# Exploring a minibinder interface, one mutant at a time

The target is a bacterial dinitrogenase iron-molybdenum cofactor biosynthesis protein.

Target sequence: MKIAISAEGNNIEARVDPRFGRCEYFAITSEDKDQWEHISNPGASAGGGAGIHTAQELVNRKVEYVLTGRIGPNAMDVLQAAGIKVYTGASGTVREAFEQYKNGLLTQSSTANASPHEGMGRGRK

Starting binder sequence: MKDEEFAKLAYEVAEELLEKGYLTPEQAFAFYLISISNYFAAVKSGESSPEERIESAKELLSFVRQ

Here is the predicted structure of the unmutated complex.
Amino acid sequence: MKIAISAEGNNIEARVDPRFGRCEYFAITSEDKDQWEHISNPGASAGGGAGIHTAQELVNRKVEYVLTGRIGPNAMDVLQAAGIKVYTGASGTVREAFEQYKNGLLTQSSTANASPHEGMGRGRK
Amino acid sequence: MKDEEFAKLAYEVAEELLEKGYLTPEQAFAFYLISISNYFAAVKSGESSPEERIESAKELLSFVRQ
């Protein structure tokens, strides 16, 4: 079982990056906690469609769960279609978010939570 | 009609995701159905307009076709 966590750095003490599509890194682990893989997110520097590039990378890596802060509708649709379960609202460090997940403190989301107040995706203001 | 335009775009995106090998046939079909379901939910709640969803789908299609 592979879990991916959006992160601001390449270690488990880095903070969760709340942005799924444009986060700097993903921390990927199986549930055994003894082995973490840290990858750069190719979507971080993408133009439009960053969330899709990110989602496709995680699908290719056979990720089964995603912990993140916010996720847009196109990325959510791809992850859902691939059978990847998404937990939004993750915060703190990567390690803390993983512990929250294991303790049942995160809620699985079936809908995007890129709110109408998200300035970046809706920057018409 | 905007709903029909979105449904056509969602189908084209699903086809491209399948052709490019990002999704299996089963997953591509699921993507199409999920995209339509989420479109109607977002439009009914006022979270998005049909036009915003159509524009987003066109942008996605352009990315996948590269």
């Amino acid at each position: 079982m592979k879990i991916a966590i959006s992160a601001e750095g390449n270690n488990i003490e880095a903070r969760v990056d709340p942005r799924f599509g444009r986060c700097e890194y993903f921390a990927i682990t199986s549930e055994d906690k003894d082995q973490w893989e840290h990858i750069s997110n190719p979507g971080a520097s993408a133009g439009g469609g960053a969330g899709i590039h990110t989602a496709q990378e995680l699908v290719n890596r056979k990720v089964e769960y995603v912990l993140t802060g916010r996720i847009g509708p196109n990325a959510m649709d791809v992850l859902q279609a691939a059978g990847i379960k998404v937990y939004t609202g993750a915060s703190g460090t990567v390690r803390e978010a993983f512990e929250q997940y294991k303790n049942g403190l995160l809620t699985q989301s079936s809908t995007a939570n890129a709110s109408p107040h998200e300035g970046m995706g809706r920057g018409r203001k | 009609m905007k709903d029909e335009e979105f449904a056509k775009l969602a189908y084209e995106v699903a086809e491209e995701l399948l052709e490019k090998g990002y999704l299996t046939p089963e997953q591509a079909f699921a993507f199409y159905l999920i995209s339509i379901s989420n479109y109607f939910a977002a439009v009914k709640s006022g979270e998005s307009s049909p036009e915003e969803r159509i524009e987003s789908a066109k942008e996605l299609l352009s990315f996948v076709r590269q």

All structures and outcomes here are computed rather than measured, so read every effect on binding as a prediction.

## The binder's second and third helices

Are the binder substitutions Tyr22 to Ile, Phe31 to Trp and Glu59 to Ile tolerated without loss of affinity?

Prediction: No, much affinity is lost. Initially, the binder's loop residue Tyr22 rests on target Gln56, Phe31 in helix 2 lies against target Asp77 and Val78, and Glu59 in helix 3 grazes target Gly48. The mutant cannot be placed reliably on the target. Tryptophan may be too bulky here, but no single substitution can be blamed.

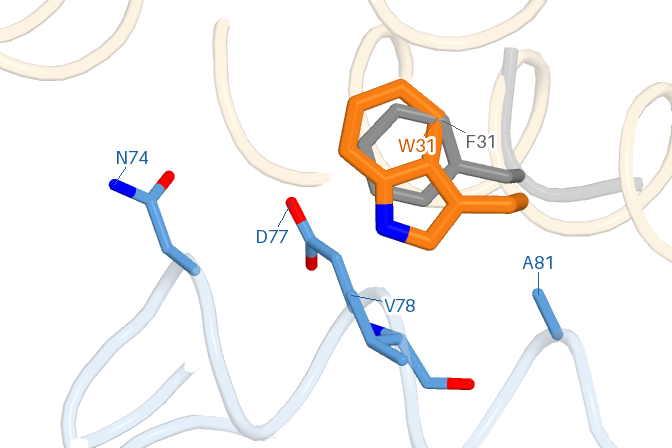
Phe31 to Trp, overlaid on the earlier pose, with the old side chain gray, the new one orange, and target Asn74, Asp77, Val78 and Ala81 blue. These views use one predicted model apiece and draw its polar contacts as dashes; the text goes by what most predictions agree on, which may be fewer bonds.

Would Ala57 to Ile and Phe63 to Ile tighten or loosen the grip on the target?

Prediction: Neither, likely. Both sit in the binder's helix 3. Position 57 makes no lasting contact either way, and Ile63 covers target Gly48 and Gly49 as phenylalanine does, suggesting that this glycine loop does not require an aromatic partner. The starting design remains the running best.

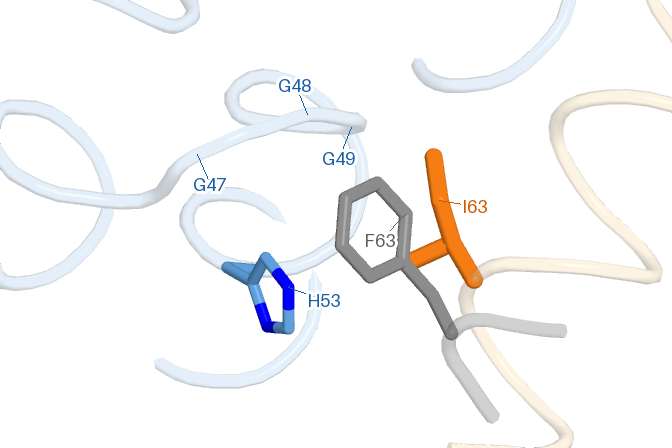
Phe63 to Ile beside target Gly47, Gly48, Gly49 and His53.

Is Ser35 to Tyr with Leu60 to Thr an upgrade for the binder?

Prediction: No, a severe downgrade. In the running best, Ser35 in helix 2 hydrogen-bonds to target Asp77, while Leu60 in helix 3 nestles against target Ile52 and Asn74. The mutant has no trustworthy pose. Crowding by tyrosine and lost hydrophobic contact at the smaller, polar threonine are both plausible causes.

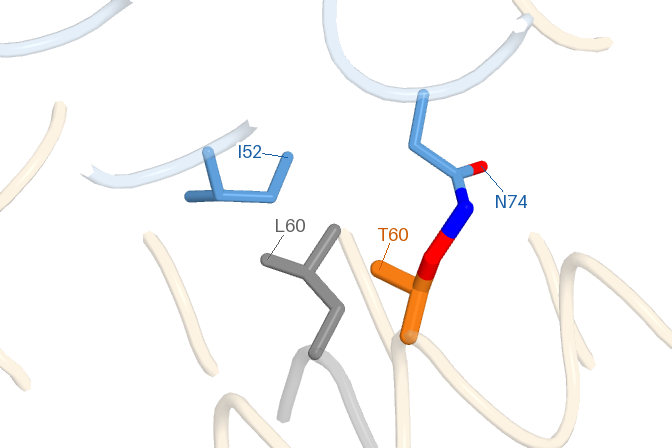
Leu60 to Thr near target Ile52 and Asn74.

Is the mutant with Ser35 to Lys, Glu47 to Ile and Glu59 to His a stronger binder than the running best?

Prediction: Yes, stronger. Where serine offers a hydrogen bond, the long, positive Lys35 lies along target Asp77, forms a salt bridge with it and hydrogen-bonds to target Asn74. Binder positions 47, in a loop, and 59 lose their faint contacts with target Ala112 and Gly48.

The pose also shifts. Binder Leu17 meets target Gln56 and binder Tyr22 meets target Asn60, while hydrogen bonds from binder Asn38 to target Gln80 and binder Ser56 to target Asn74 disappear. Lysine looks the likeliest contributor, though it is not tested alone. All three substitutions carry forward.

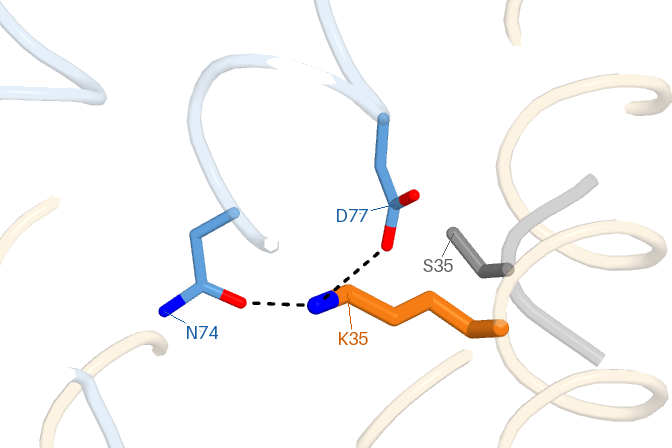
Ser35 to Lys with target Asn74 and Asp77.

## Around the target's C-terminal tail and Asp77

Can the binder take Glu52 to Met and Arg53 to Trp without losing affinity?

Prediction: No, affinity falls sharply. Neither helix 3 position steadily touches the target in the running best. Met52 now leans on target His117 and Trp53 on target Pro116, so the contacts do not explain the loss. Replacing charged residues with greasy ones might disturb the binder itself.

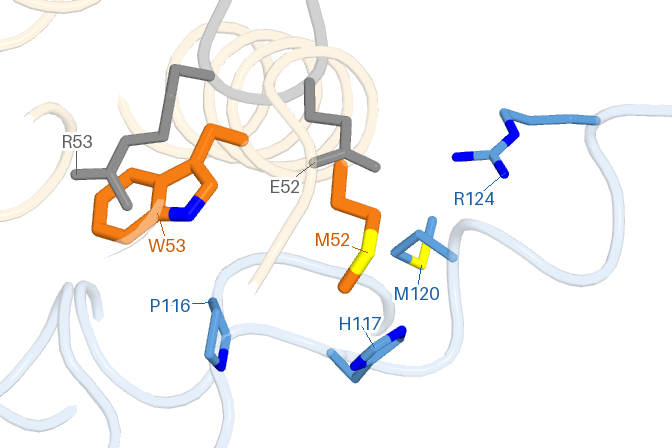
Glu52 to Met and Arg53 to Trp near target Pro116, His117, Met120 and Arg124.

Would Asn38 to Asp with Phe63 to Ile tighten or loosen the binder's grip?

Prediction: Loosen it. Asn38 in helix 2 hydrogen-bonds to target Asp77, whereas aspartate puts one negative charge beside another. Binder Ile63 touches target Gly49 and Ile52 instead of Gly48 and Gly49, and binder Leu17 leaves target Gln56. Since Ile63 appears in an earlier neutral mutant, charge repulsion is the more likely cause.

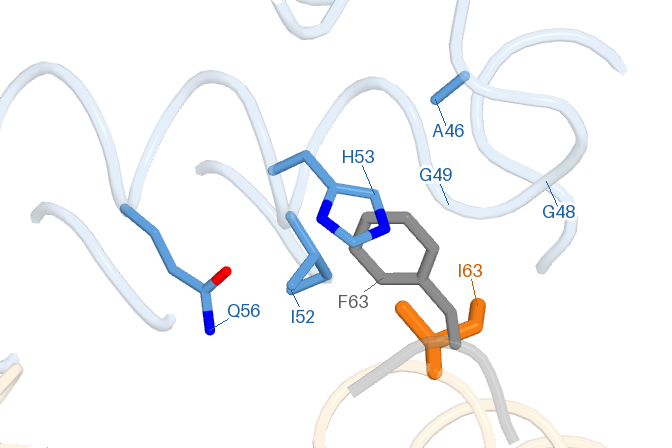
Phe63 to Ile among target Gly48, Gly49, Ile52, His53 and Gln56.

Is Ser48 to Ile plus Glu52 to Val an upgrade?

Prediction: No, a large downgrade. Neither binder residue has a stable target contact beforehand. Afterward, Ile48 in the loop still has none, and Val52 only brushes target Arg122. The binder shifts, pulling its Leu17 and Tyr22 off target Gln56 and Asn60, so the harm may be indirect.

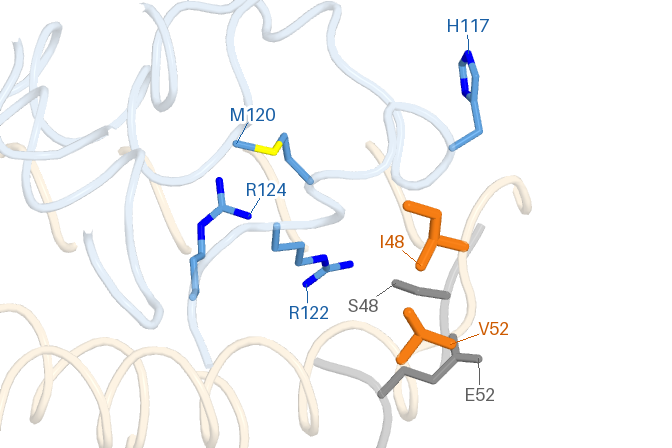
Ser48 to Ile and Glu52 to Val with target His117, Met120, Arg122 and Arg124.

Do Ser56 to Asp and His59 to Glu make a stronger binder than the running best?

Prediction: Yes, stronger. In helix 3, position 56 trades a glancing contact with target Asn74 for a hydrogen bond to target His117. Position 59, back to its original glutamate, goes from no steady contact to skimming that histidine. Negative charge plausibly suits the target's tail, which is rich in basic residues. Both substitutions are kept.

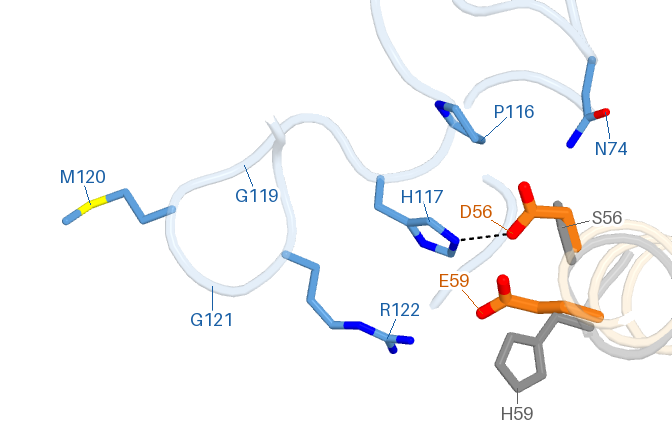
Ser56 to Asp and His59 to Glu near target Asn74, His117, Met120 and Arg122.

## Polar side chains across the interface

Are Tyr22 to Ser and Ala30 to Arg tolerated without loss of affinity?

Prediction: Yes, and affinity even improves. Binder Tyr22 lies against target Gln56 and Asn60, while the smaller serine stays against Gln56 and hydrogen-bonds to it. In helix 2, Ala30 hardly reaches target Ala81, but arginine rests on it and donates a hydrogen bond to its backbone. Either substitution could account for the gain, and both carry forward. In this new running best, binder Asp56 forms a salt bridge with target Arg124, and binder Glu59 engages target His117 and Arg122.

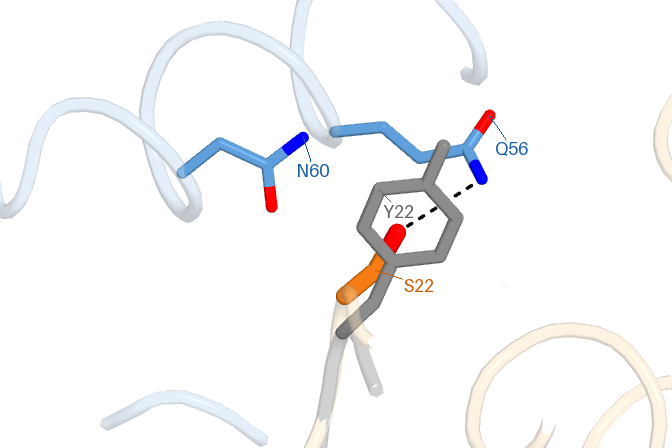
Tyr22 to Ser beside target Gln56 and Asn60.

Would Lys35 to Ser and Ser62 to Lys tighten or loosen the grip on the target?

Prediction: Loosen it greatly. The mutant finds no dependable binding position. Serine cannot reproduce the salt bridge from binder Lys35 to target Asp77, and may be too short to reach target Asn74. Binder Ser62 in helix 3 has no steady contact to lose, which points toward position 35, although Lys62 could do its own harm.

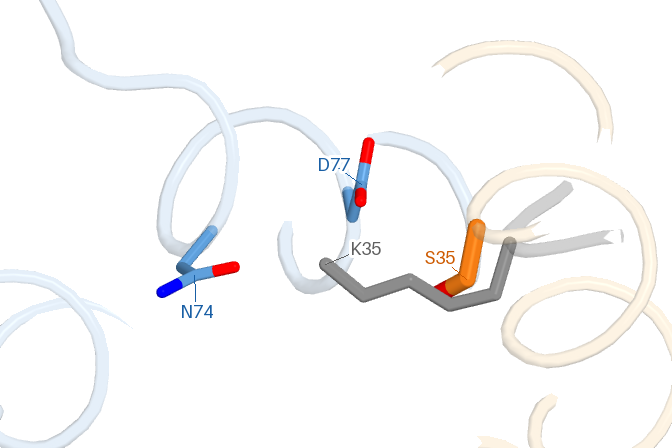
Lys35 to Ser with target Asn74 and Asp77.

Is Lys20 to Arg with Glu59 to Asp an upgrade?

Prediction: No, more of a sidegrade. Position 20 in the binder's helix 1 grazes target Gln56 either way. The shorter Asp59 gives up the hydrogen bond to target His117 and the salt bridge to target Arg122, but it and binder Phe63 settle against target Met120. The new packing may offset the loss. Neither substitution is kept.

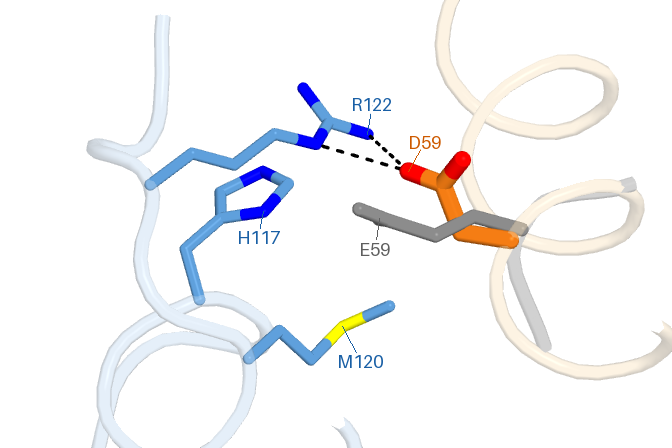
Glu59 to Asp near target His117, Met120 and Arg122.

Is the mutant with Arg30 to Lys and Ile47 to Glu a stronger binder than the running best?

Prediction: No, about equivalent. Lys30 still rests on target Ala81 but lacks the backbone hydrogen bond, and position 47 loses a marginal contact with target Lys125. This suggests that neither that bond nor the isoleucine is essential. The running best is unchanged.

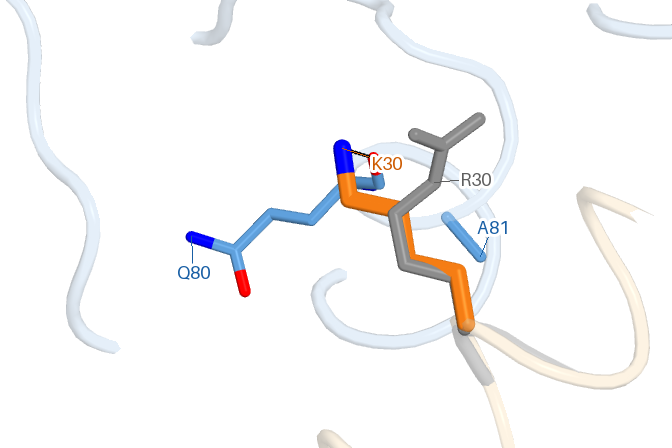
Arg30 to Lys beside target Gln80 and Ala81.

## The patch around target Val78, Ala81 and Ala82

Does the binder tolerate Gln27 to Asn and Phe31 to Ser without loss of affinity?

Prediction: No, the loss is large. In helix 2, Gln27 lies against target Ala81 and Ala82 and hydrogen-bonds to the latter's backbone, while Phe31 covers target Asp77, Val78 and Ala81. The mutant adopts a different pose, with Asn27 just reaching target Ser110 and Ser31 hydrogen-bonding to target Asp77. The shorter side chains probably cannot hold this largely nonpolar patch.

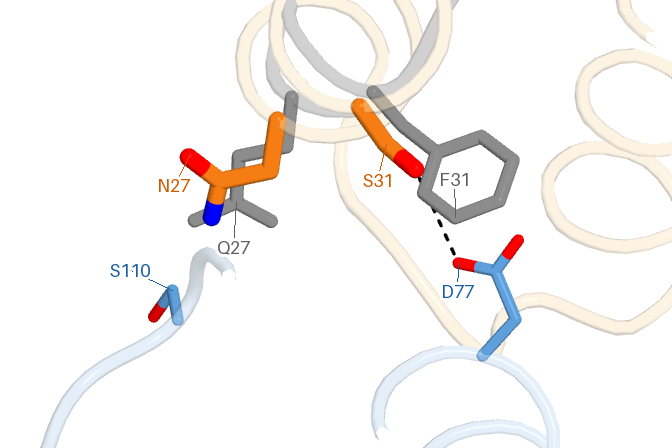
Phe31 to Ser and Gln27 to Asn with target Asp77 and Ser110, the old binder overlaid on the new pose.

Would Lys20 to Gln, Leu23 to Ile and Gln27 to Trp tighten or loosen the binder's grip?

Prediction: Loosen it, by a lot. Beforehand, binder Lys20 skims target Gln56, and the loop residue Leu23 lightly touches target Val59, Val78, Ala81 and Ala82. No reliable pose emerges for the mutant. Tryptophan may not fit where Gln27 meets the target backbone, but the three effects cannot be separated.

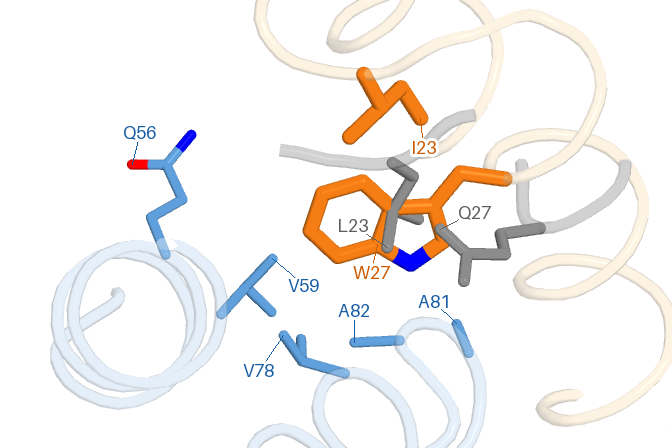
Gln27 to Trp and Leu23 to Ile near target Gln56, Val59, Val78, Ala81 and Ala82.

Is Ile34 to Thr with Asp56 to Ser an upgrade?

Prediction: No, a steep downgrade. Binder Ile34 in helix 2 sits against target Asp77, Gln80 and Ala81, and binder Asp56 pairs with target Arg124. Threonine offers less hydrophobic surface and serine has no charge. Either could explain why the mutant cannot be placed with confidence.

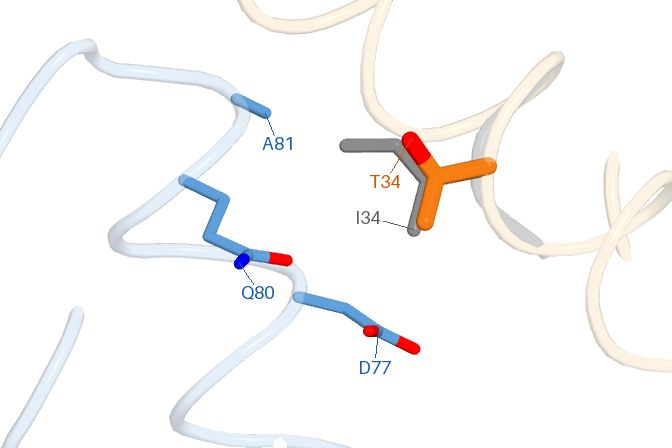
Ile34 to Thr, overlaid on the earlier pose, with target Asp77, Gln80 and Ala81.

Do Leu23 to Trp and Asp56 to Gln give a stronger binder than the running best?

Prediction: No, a much weaker one. Trp23 makes fuller contact with target Val78 and Ala81 than leucine does, but binder Ser22 loses its hydrogen bond and packing with target Gln56. At binder position 56, neutral glutamine forfeits the salt bridge to target Arg124 and finds no steady partner. These losses apparently outweigh the added packing.

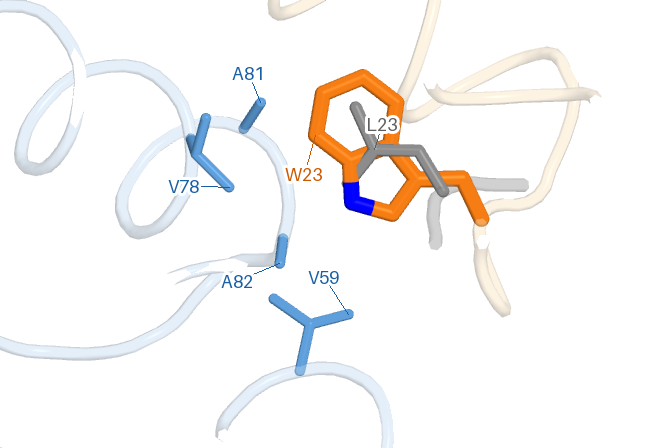
Leu23 to Trp beside target Val59, Val78, Ala81 and Ala82.

Are Leu23 to Met, Gln27 to Met and Glu59 to Leu tolerated without loss of affinity?

Prediction: No, affinity is lost. Binder Met23 turns a light touch on target Val78 into packing. Met27 lies against target Val59 and Ala82 without glutamine's backbone hydrogen bond, and Leu59 lets go of target His117 and Arg122. As the pose shifts, binder Leu17 and Ser22 lose their packing against target Gln56, and binder Phe31 leaves target Ala81. Greasy contacts seem a poor trade for these polar ones, and the substitutions are not kept.

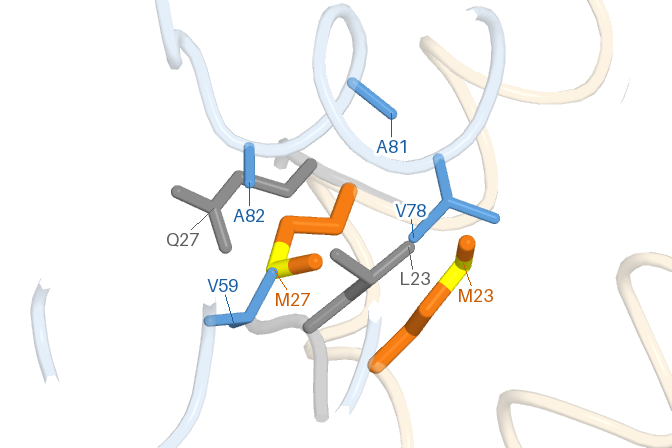
Gln27 to Met and Leu23 to Met near target Val59, Val78, Ala81 and Ala82.

## The whole interface

The overall best design differs from the start by Tyr22 to Ser, Ala30 to Arg, Ser35 to Lys, Glu47 to Ile and Ser56 to Asp. It is predicted to bind far better than the starting design, with a confidently modeled interface.

Final binder sequence: MKDEEFAKLAYEVAEELLEKGSLTPEQAFRFYLIKISNYFAAVKSGISSPEERIEDAKELLSFVRQ

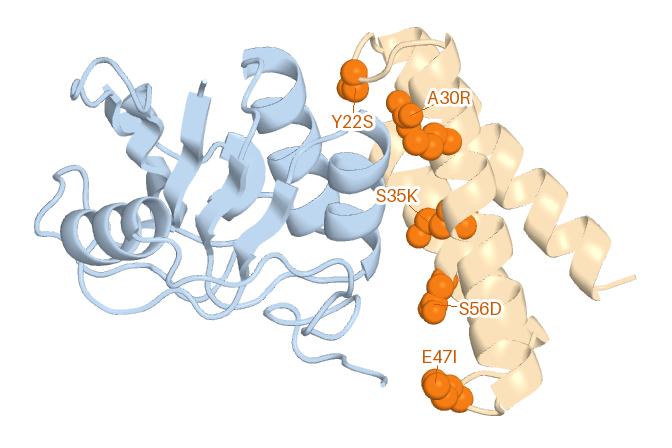
The final complex, with the target pale blue, the binder pale orange and the side chains that differ from the start as orange spheres.

The predictions favor a hydrophobic center on the binder's helix 2, with Phe31 and Ile34 covering the target helix from Asp77 to Ala81. Beside it, they favor a positive side chain at binder position 35 and a neutral hydrogen-bond donor at 38, both facing target Asp77. Binder Gln27 and a long, basic residue at 30 complete the contact around target Ala81 and Ala82.

Farther out, the favored binder has Leu17 and a small, polar Ser22 against target Gln56, Leu60 against target Ile52 and Asn74, and a hydrophobic residue at 63 over the glycine loop. Acidic residues at binder positions 56 and 59 face the target's basic tail.

Because every mutant combines substitutions, these preferences are inferences. With that caution, the predictions argue against an acid at binder position 38, shrinking the hydrophobic center, tryptophan at 23, 27 or 31, and greasy replacements at 48, 52 and 53. They also discourage giving up salt bridges and hydrogen bonds simply to add hydrophobic bulk.